Substitutions in a minibinder designed against a bacterial response regulatory domain-containing protein

Target sequence: MKDAPRVLIVDDNTWMQRIVAKIVASYGWEPIIARDGYEGVALAVEHLPDAVILDLIMPDLTGMHVLRLLKRLPVTADIPVLILSVATEVELLMDAMKCGAAGFIRKPFTRSTIYEKLYPLLGSLPSTDEQHHGTSDRTPAPSTDTEQQALPAQPPIARYQQMPSARDEEELRRWLDSI

Starting binder sequence: SLVLLAEVIKEHDEEGREPNEEEVVEYYMEEGISEDKARRIIKLAYFIAYVQKYAPDKVKKYAMLALEKIKKMGVSQEFVDEVEREIYREYLLQ

Folding the sequences together gives this model.
């Protein structure tokens, strides 16, 4: 049975987890989220993902510890690990590359940066090039209750500016200028 | 980045939810952006999400105008460059 490539995301920041997972899913890959370094190692061993995206700066068990553990365990040593990094910590990034990281993704990043870094790693998995079928075009099923009472769908910032319609460009300009 | 946050906001809005603003502020502050600037960027993302949903034919124009405001905030050139690339890839190539 053919499964979508799985990407483990190890980051303690809920926002970052959600952004990266959304991007991974948008390309047809399956995201697996680990909320800390301990869960990251456990899920890597349990699921044997096709790639890991790893934040180095985490409390307690740091990303460097996770990277070293994954590279020392035979079952996970060959899984490519991409580092999420801010530009200002060159020494830490260099240490991660020396420990066997497959590359890095600089924060802030875009959807296409994630693709460009992951695709070569997922498409070059060891020697089973007979993967057939491209990604399936999955639309998430709409998850709707039978309730028809919807709250007004206004963004929170609209509360400050009372923006009832987007058709008036002068109102859009005023909103933008106020930011 | 700005465009990715706008997409998340739009998806949360479809579910009747809001992203946790304090977690988003933490993300930007890890990037060296001050709290005040981070909250302004969040407001820009809400603006773009609104334009995407209710006036998608205008999103290219207003995304570029939002980029000009980001350039004036004094955030890093790397952040500005990434936002510009996002806008190009997501709105201008389509």

All structures and effects on binding described here are computed predictions, and none has been tested by experiment.

The first mutant, E31W, scores above the starting design. Binder E31, in helix 2, lies against target K107, whereas the tryptophan rests on neighbouring P108. An aromatic face suits a proline ring, which may explain the gain. Binder E23 also picks up contacts with target N13 and the backbone of T14. E31W is carried forward.

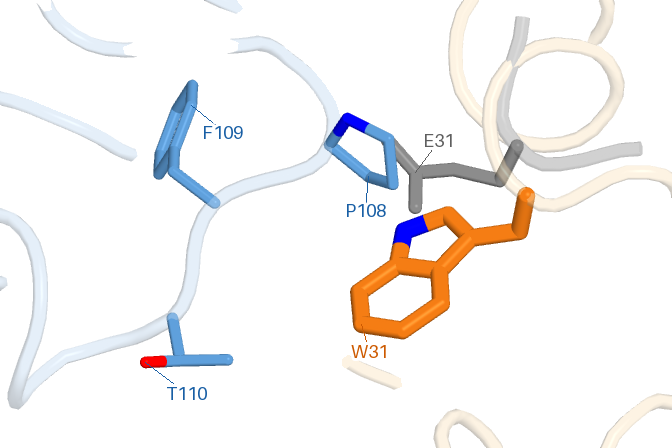
E31W with target P108, F109 and T110, the old binder overlaid on the new pose; the old side chain is gray, the new one orange and the target blue. Only one of the repeated predictions is pictured each time, with dashes for its possible hydrogen bonds; the text counts only contacts that most of the models share.

With Y50Q/K61I, the modelled interface deteriorates relative to the E31W design. Binder Y50, in helix 3, had contacted target A166, L172 and W175 and hydrogen-bonded to the P164 backbone, while K61, in helix 4, formed a salt bridge with target E169. The mutant cannot be placed reliably. Losing the aromatic ring, the positive charge or both could be responsible, and neither change is kept.

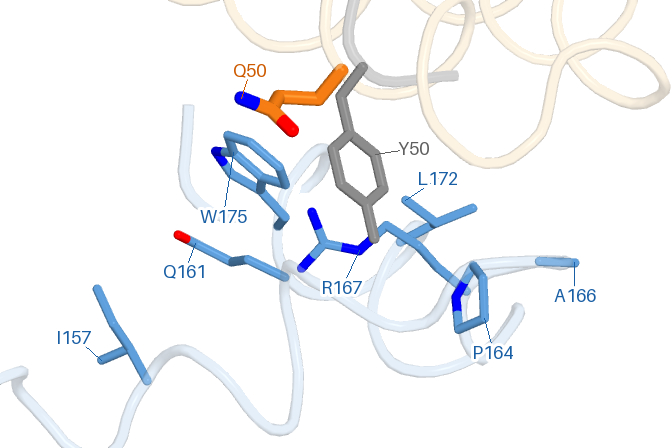
Y50Q with target residues including P164, A166, L172 and W175.

V8A/Y54L is predicted to improve binding. In helix 1, binder V8 touches target W15, R18 and I19, and the smaller alanine retains only W15. In helix 3, Y54 grazes target A166 and the leucine finds no consistent partner. Meanwhile, helix 2 gains contacts: binder E26 hydrogen-bonds to target N13, Y27 reaches target I19 and W31 reaches target F109. Less bulk may let the binder settle differently, although this mutant does not separate the two changes. Both are retained.

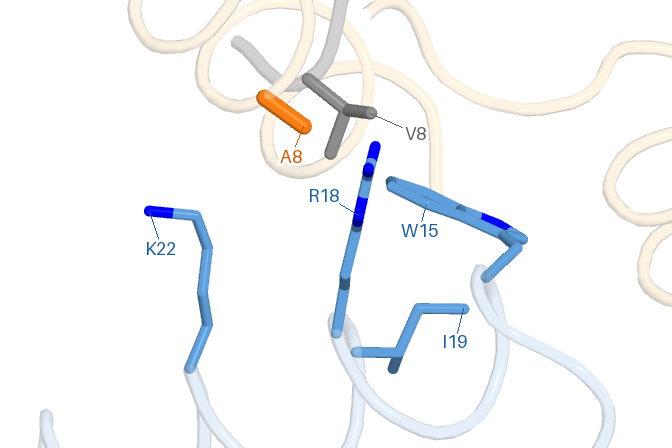
V8A with target W15, R18, I19 and K22.

Predicted affinity is lower for E23L/L54K than for the best design so far. Binder E23, in helix 2, sits against target N13 and T14 and hydrogen-bonds to the side chain and backbone of T14. Leucine cannot make these side-chain bonds and instead meets hydrophobic target residues L93, M97 and F104 in a shifted pose, with binder contacts to target W15 and K22 lost. Position 54 has no stable contact as either residue, so E23L is the likelier cause. The pair is discarded.

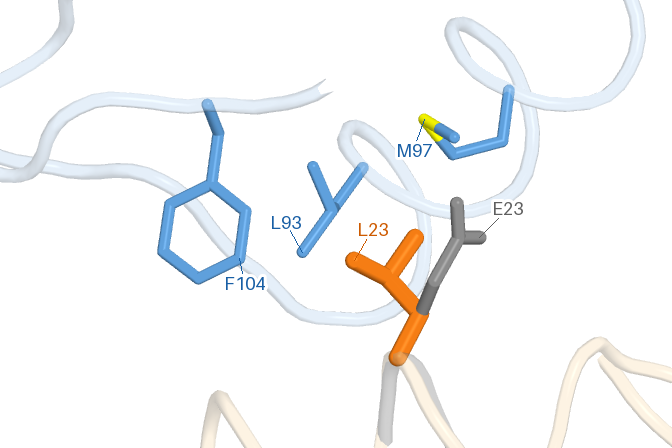
E23L with target L93, M97 and F104, the old binder overlaid on the new pose.

The reversion A8V is expected to hurt binding. Valine adds target R18 and K22 to the W15 contact made by alanine, but binder E26 loses its hydrogen bond to target N13 and W31 loses target F109. Both contacts had appeared with V8A/Y54L, which suggests that a small residue at position 8 helps helix 2 seat against the target. More contacts at the changed residue need not make a better interface, and alanine stays.

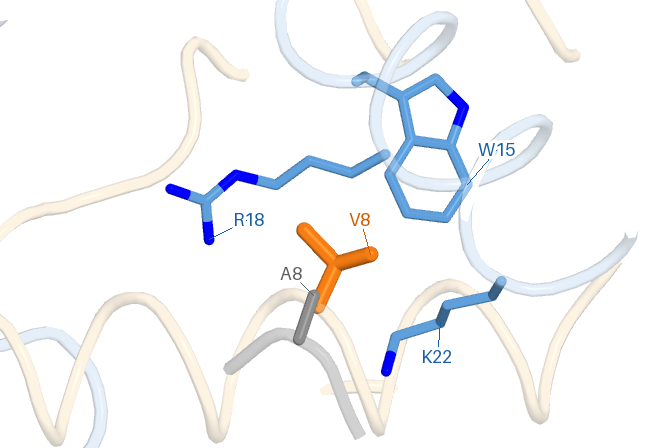
A8V with target W15, R18 and K22.

K43Y/E82L scores far below the best design so far. Binder K43, in helix 3, had lain against the target's C-terminal I179, and E82, in helix 5, had touched target T110 and hydrogen-bonded to the R111 backbone. No dependable binding arrangement emerges for the mutant. Leucine cannot supply that bond and tyrosine may fit poorly beside I179, but the two effects are unresolved. Both changes are dropped.

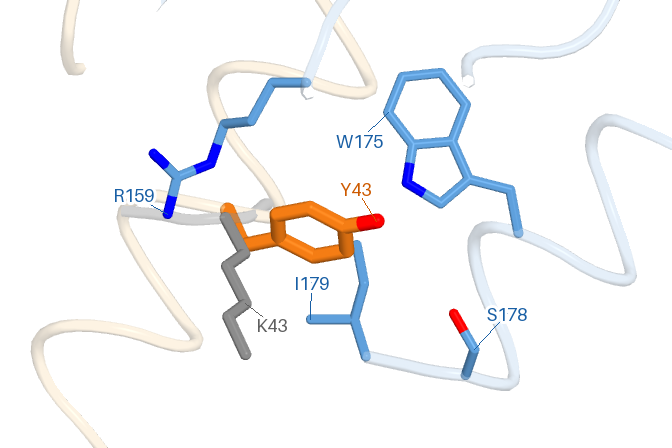
K43Y with target R159, W175, S178 and I179, the mutant superimposed on the earlier design's pose.

A66E is predicted to impair binding severely. Binder A66, in helix 4, makes only marginal contact with target L176, and with glutamate the binder's placement becomes uncertain. A longer, charged side chain is probably hard to accommodate beside this leucine, or it may disturb the binder's own packing. Alanine is kept.

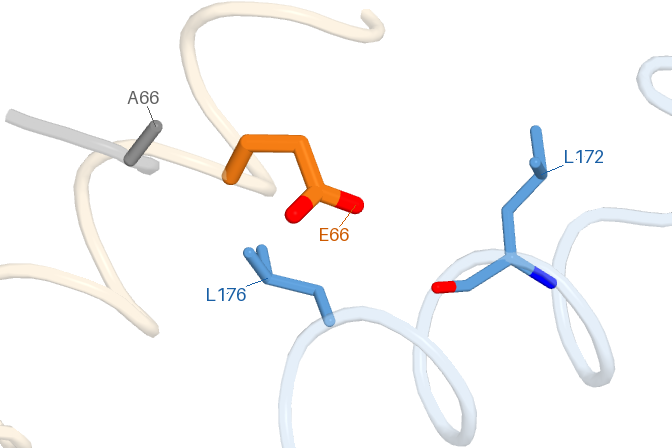
A66E with target L172 and L176, the mutant superimposed on the earlier design's pose.

The modelled interface deteriorates sharply with P19I/E23D/L65M. Before the changes, binder loop residue P19 brushes target W15 and R18, E23 bonds to target T14, and L65 in helix 4 rests on target L176. The mutant has no well-defined pose. Aspartate keeps the charge of glutamate but may be too short to reach T14, though the other two changes could also contribute. None is adopted.

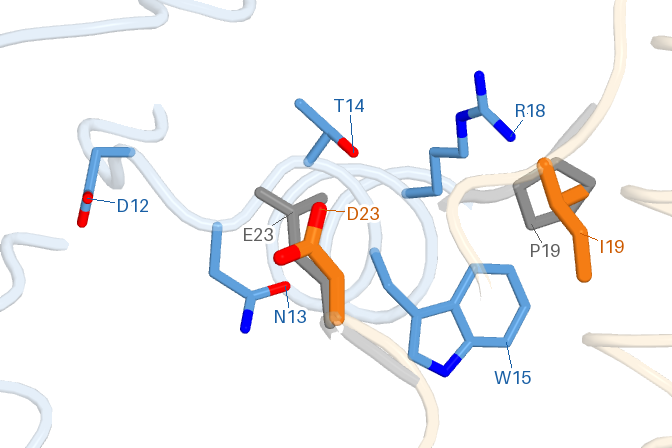
E23D and P19I with target D12, N13, T14, W15 and R18, the mutant superimposed on the earlier design's pose.

H12A/P19I/L44F scores above the best design so far. Binder H12, in helix 1, and P19 have only faint target contacts, and their replacements have no persistent ones. In helix 3, F44 extends the leucine's contact with target I179 to include L176. Nearby, binder F47 gains target I179 and K69 forms a salt bridge with target D177. Fuller coverage of the target's hydrophobic C-terminal residues is a plausible explanation, but L44F is not tested alone. P19I is evidently tolerated in this combination, and all three changes are carried forward.

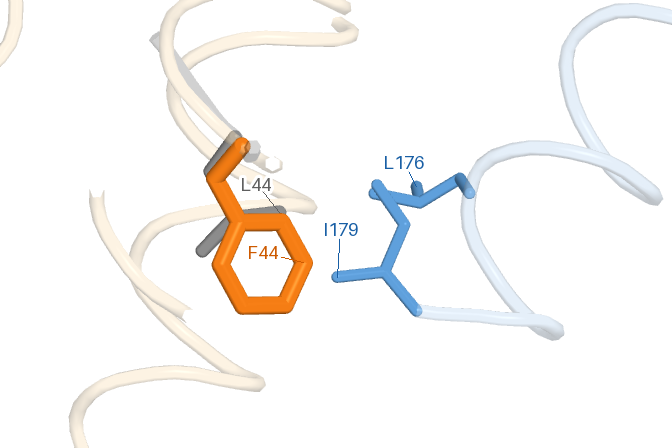
L44F with target L176 and I179.

Predicted affinity is higher with K10N. Neither lysine nor asparagine at this helix 1 position touches the target consistently. Binder E7 gains a salt bridge with target R18, while binder E23 and Y62 each lose a hydrogen bond to the target backbone. Removing a positive charge may favor approach to target R18 and K22, but the contacts offer no clear explanation. N10 is retained.

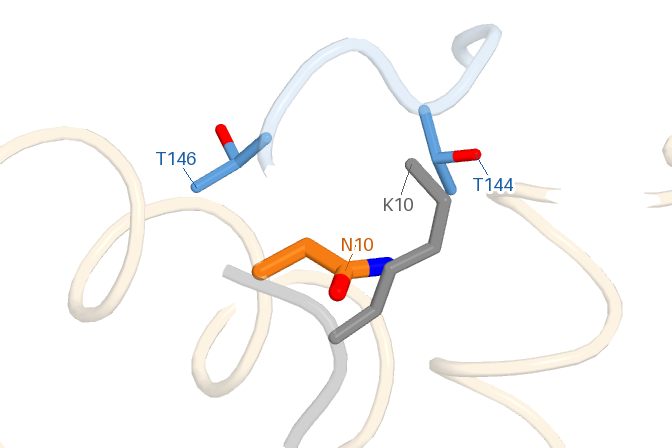
K10N with target T144 and T146.

E7M/K43S is expected to hurt binding considerably. Binder E7, in helix 1, had formed salt bridges with target R18 and K22, and K43 had contacted target I179. Methionine lacks the charge and serine the reach, and the mutant cannot be positioned with confidence. This is the second unfavorable pair to replace K43, although its own contribution remains unknown. The pair is set aside.

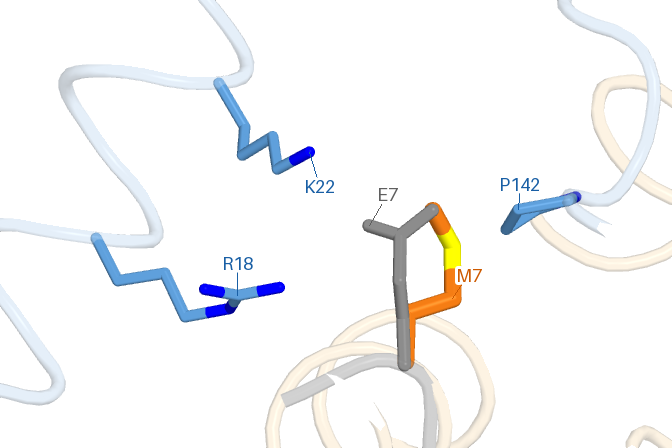
E7M with target R18, K22 and P142, the mutant superimposed on the earlier design's pose.

On its own, E23L scores far below the best design so far. The hydrogen bonds to target T14 disappear, and the binder adopts a different pose with the leucine against target M97, G103 and F104. This resembles the displacement seen with E23L/L54K and supports the inference that glutamate anchors the binder at T14. E23 stays.

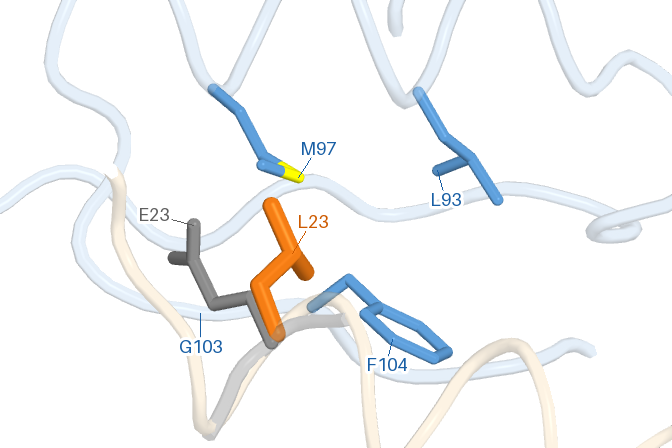
E23L with target L93, M97, G103 and F104, the old binder overlaid on the new pose.

The modelled interface improves with L5A/E11D, which shortens two side chains in helix 1. Binder A5 maintains the leucine's contact with target W15, while the salt bridge from position 11 switches from target R18 to K22. The pose shifts, bringing binder L4 against target I23, and E7 gives up both salt bridges while still touching K22. Smaller residues may let this helix fit better around W15, though neither change can be credited separately. Both are kept.

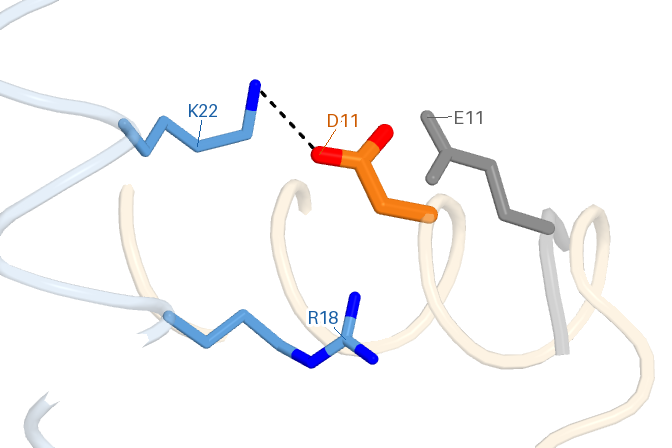
E11D with target R18 and K22.

E18Y/Y62H/E82M is predicted to impair binding greatly. Binder loop residue E18 had touched target Q149, and E82 had touched target T110. Binder Y62, in helix 4, had contacted target L172 and hydrogen-bonded to the side chain and backbone of E169. The mutant's position on the target is unresolved. Histidine may be too short to reproduce the tyrosine's interactions, but any of the three changes could matter, and all are dropped.

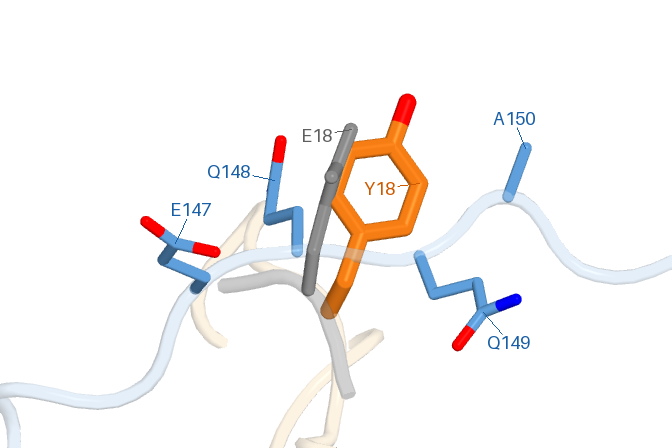
E18Y with target E147, Q148, Q149 and A150, the mutant superimposed on the earlier design's pose.

Predicted affinity is much lower for E15Y/Y50I. Binder E15, in helix 1, forms a salt bridge with target R18, whereas tyrosine there has no lasting contact. Isoleucine at position 50 keeps target W175 but exchanges L172 for I157, and binder E23 loses a hydrogen bond to target T14. The lost charge pair and the lost aromatic ring are both plausible causes. Neither change is retained.

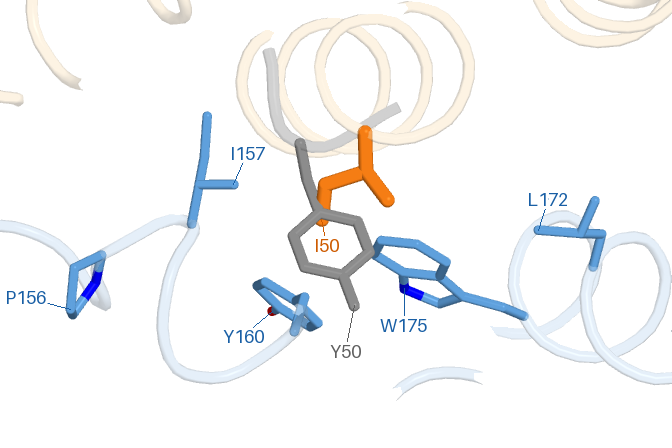
Y50I with target P156, I157, Y160, L172 and W175.

The best design overall scores far above the start and has a confidently modelled interface. It carries L5A/A8/K10N/E11D/H12A/P19I/E31W/L44F/Y54L, where A8 comes from V8A.

Final binder sequence: SLVLAAEAINDADEEGREINEEEVVEYYMEWGISEDKARRIIKFAYFIAYVQKLAPDKVKKYAMLALEKIKKMGVSQEFVDEVEREIYREYLLQ

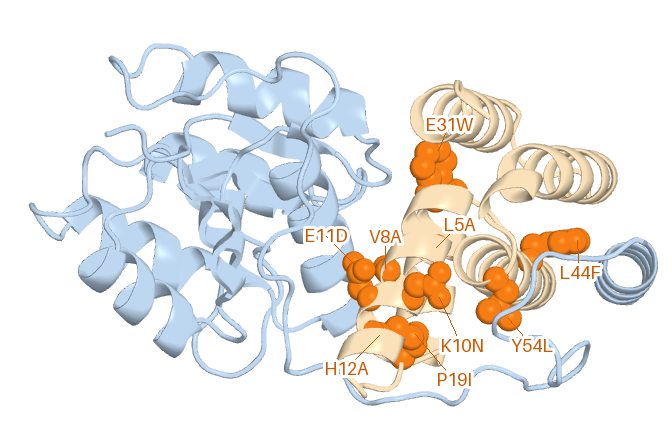
The final complex, with the target in pale blue, the binder in pale orange and side chains that differ from the start as orange spheres.

The predictions favor a binder that covers two main regions of this target. Around target T14 and W15, they favor glutamate at binder position 23 for hydrogen bonding, alanine at 8 and possibly at 5, and hydrophobic neighbours such as V24 and Y27. Acidic binder residues at 11 and 15 complement target K22 and R18, and tryptophan at 31 suits target P108. At the target's C-terminal end, binder F44, F47, Y50, Y62 and L65 cover L172, W175, L176 and I179, flanked by lysines at 58, 61 and 69 that pair with target E169 and D177; support here rests on contacts and combined changes.

The clearest changes to avoid are leucine at binder position 23 and glutamate at 66, with a smaller predicted penalty for valine at 8. Replacing binder K43, Y50 or E82 is unfavorable in every combination tried, although none of these positions is changed alone.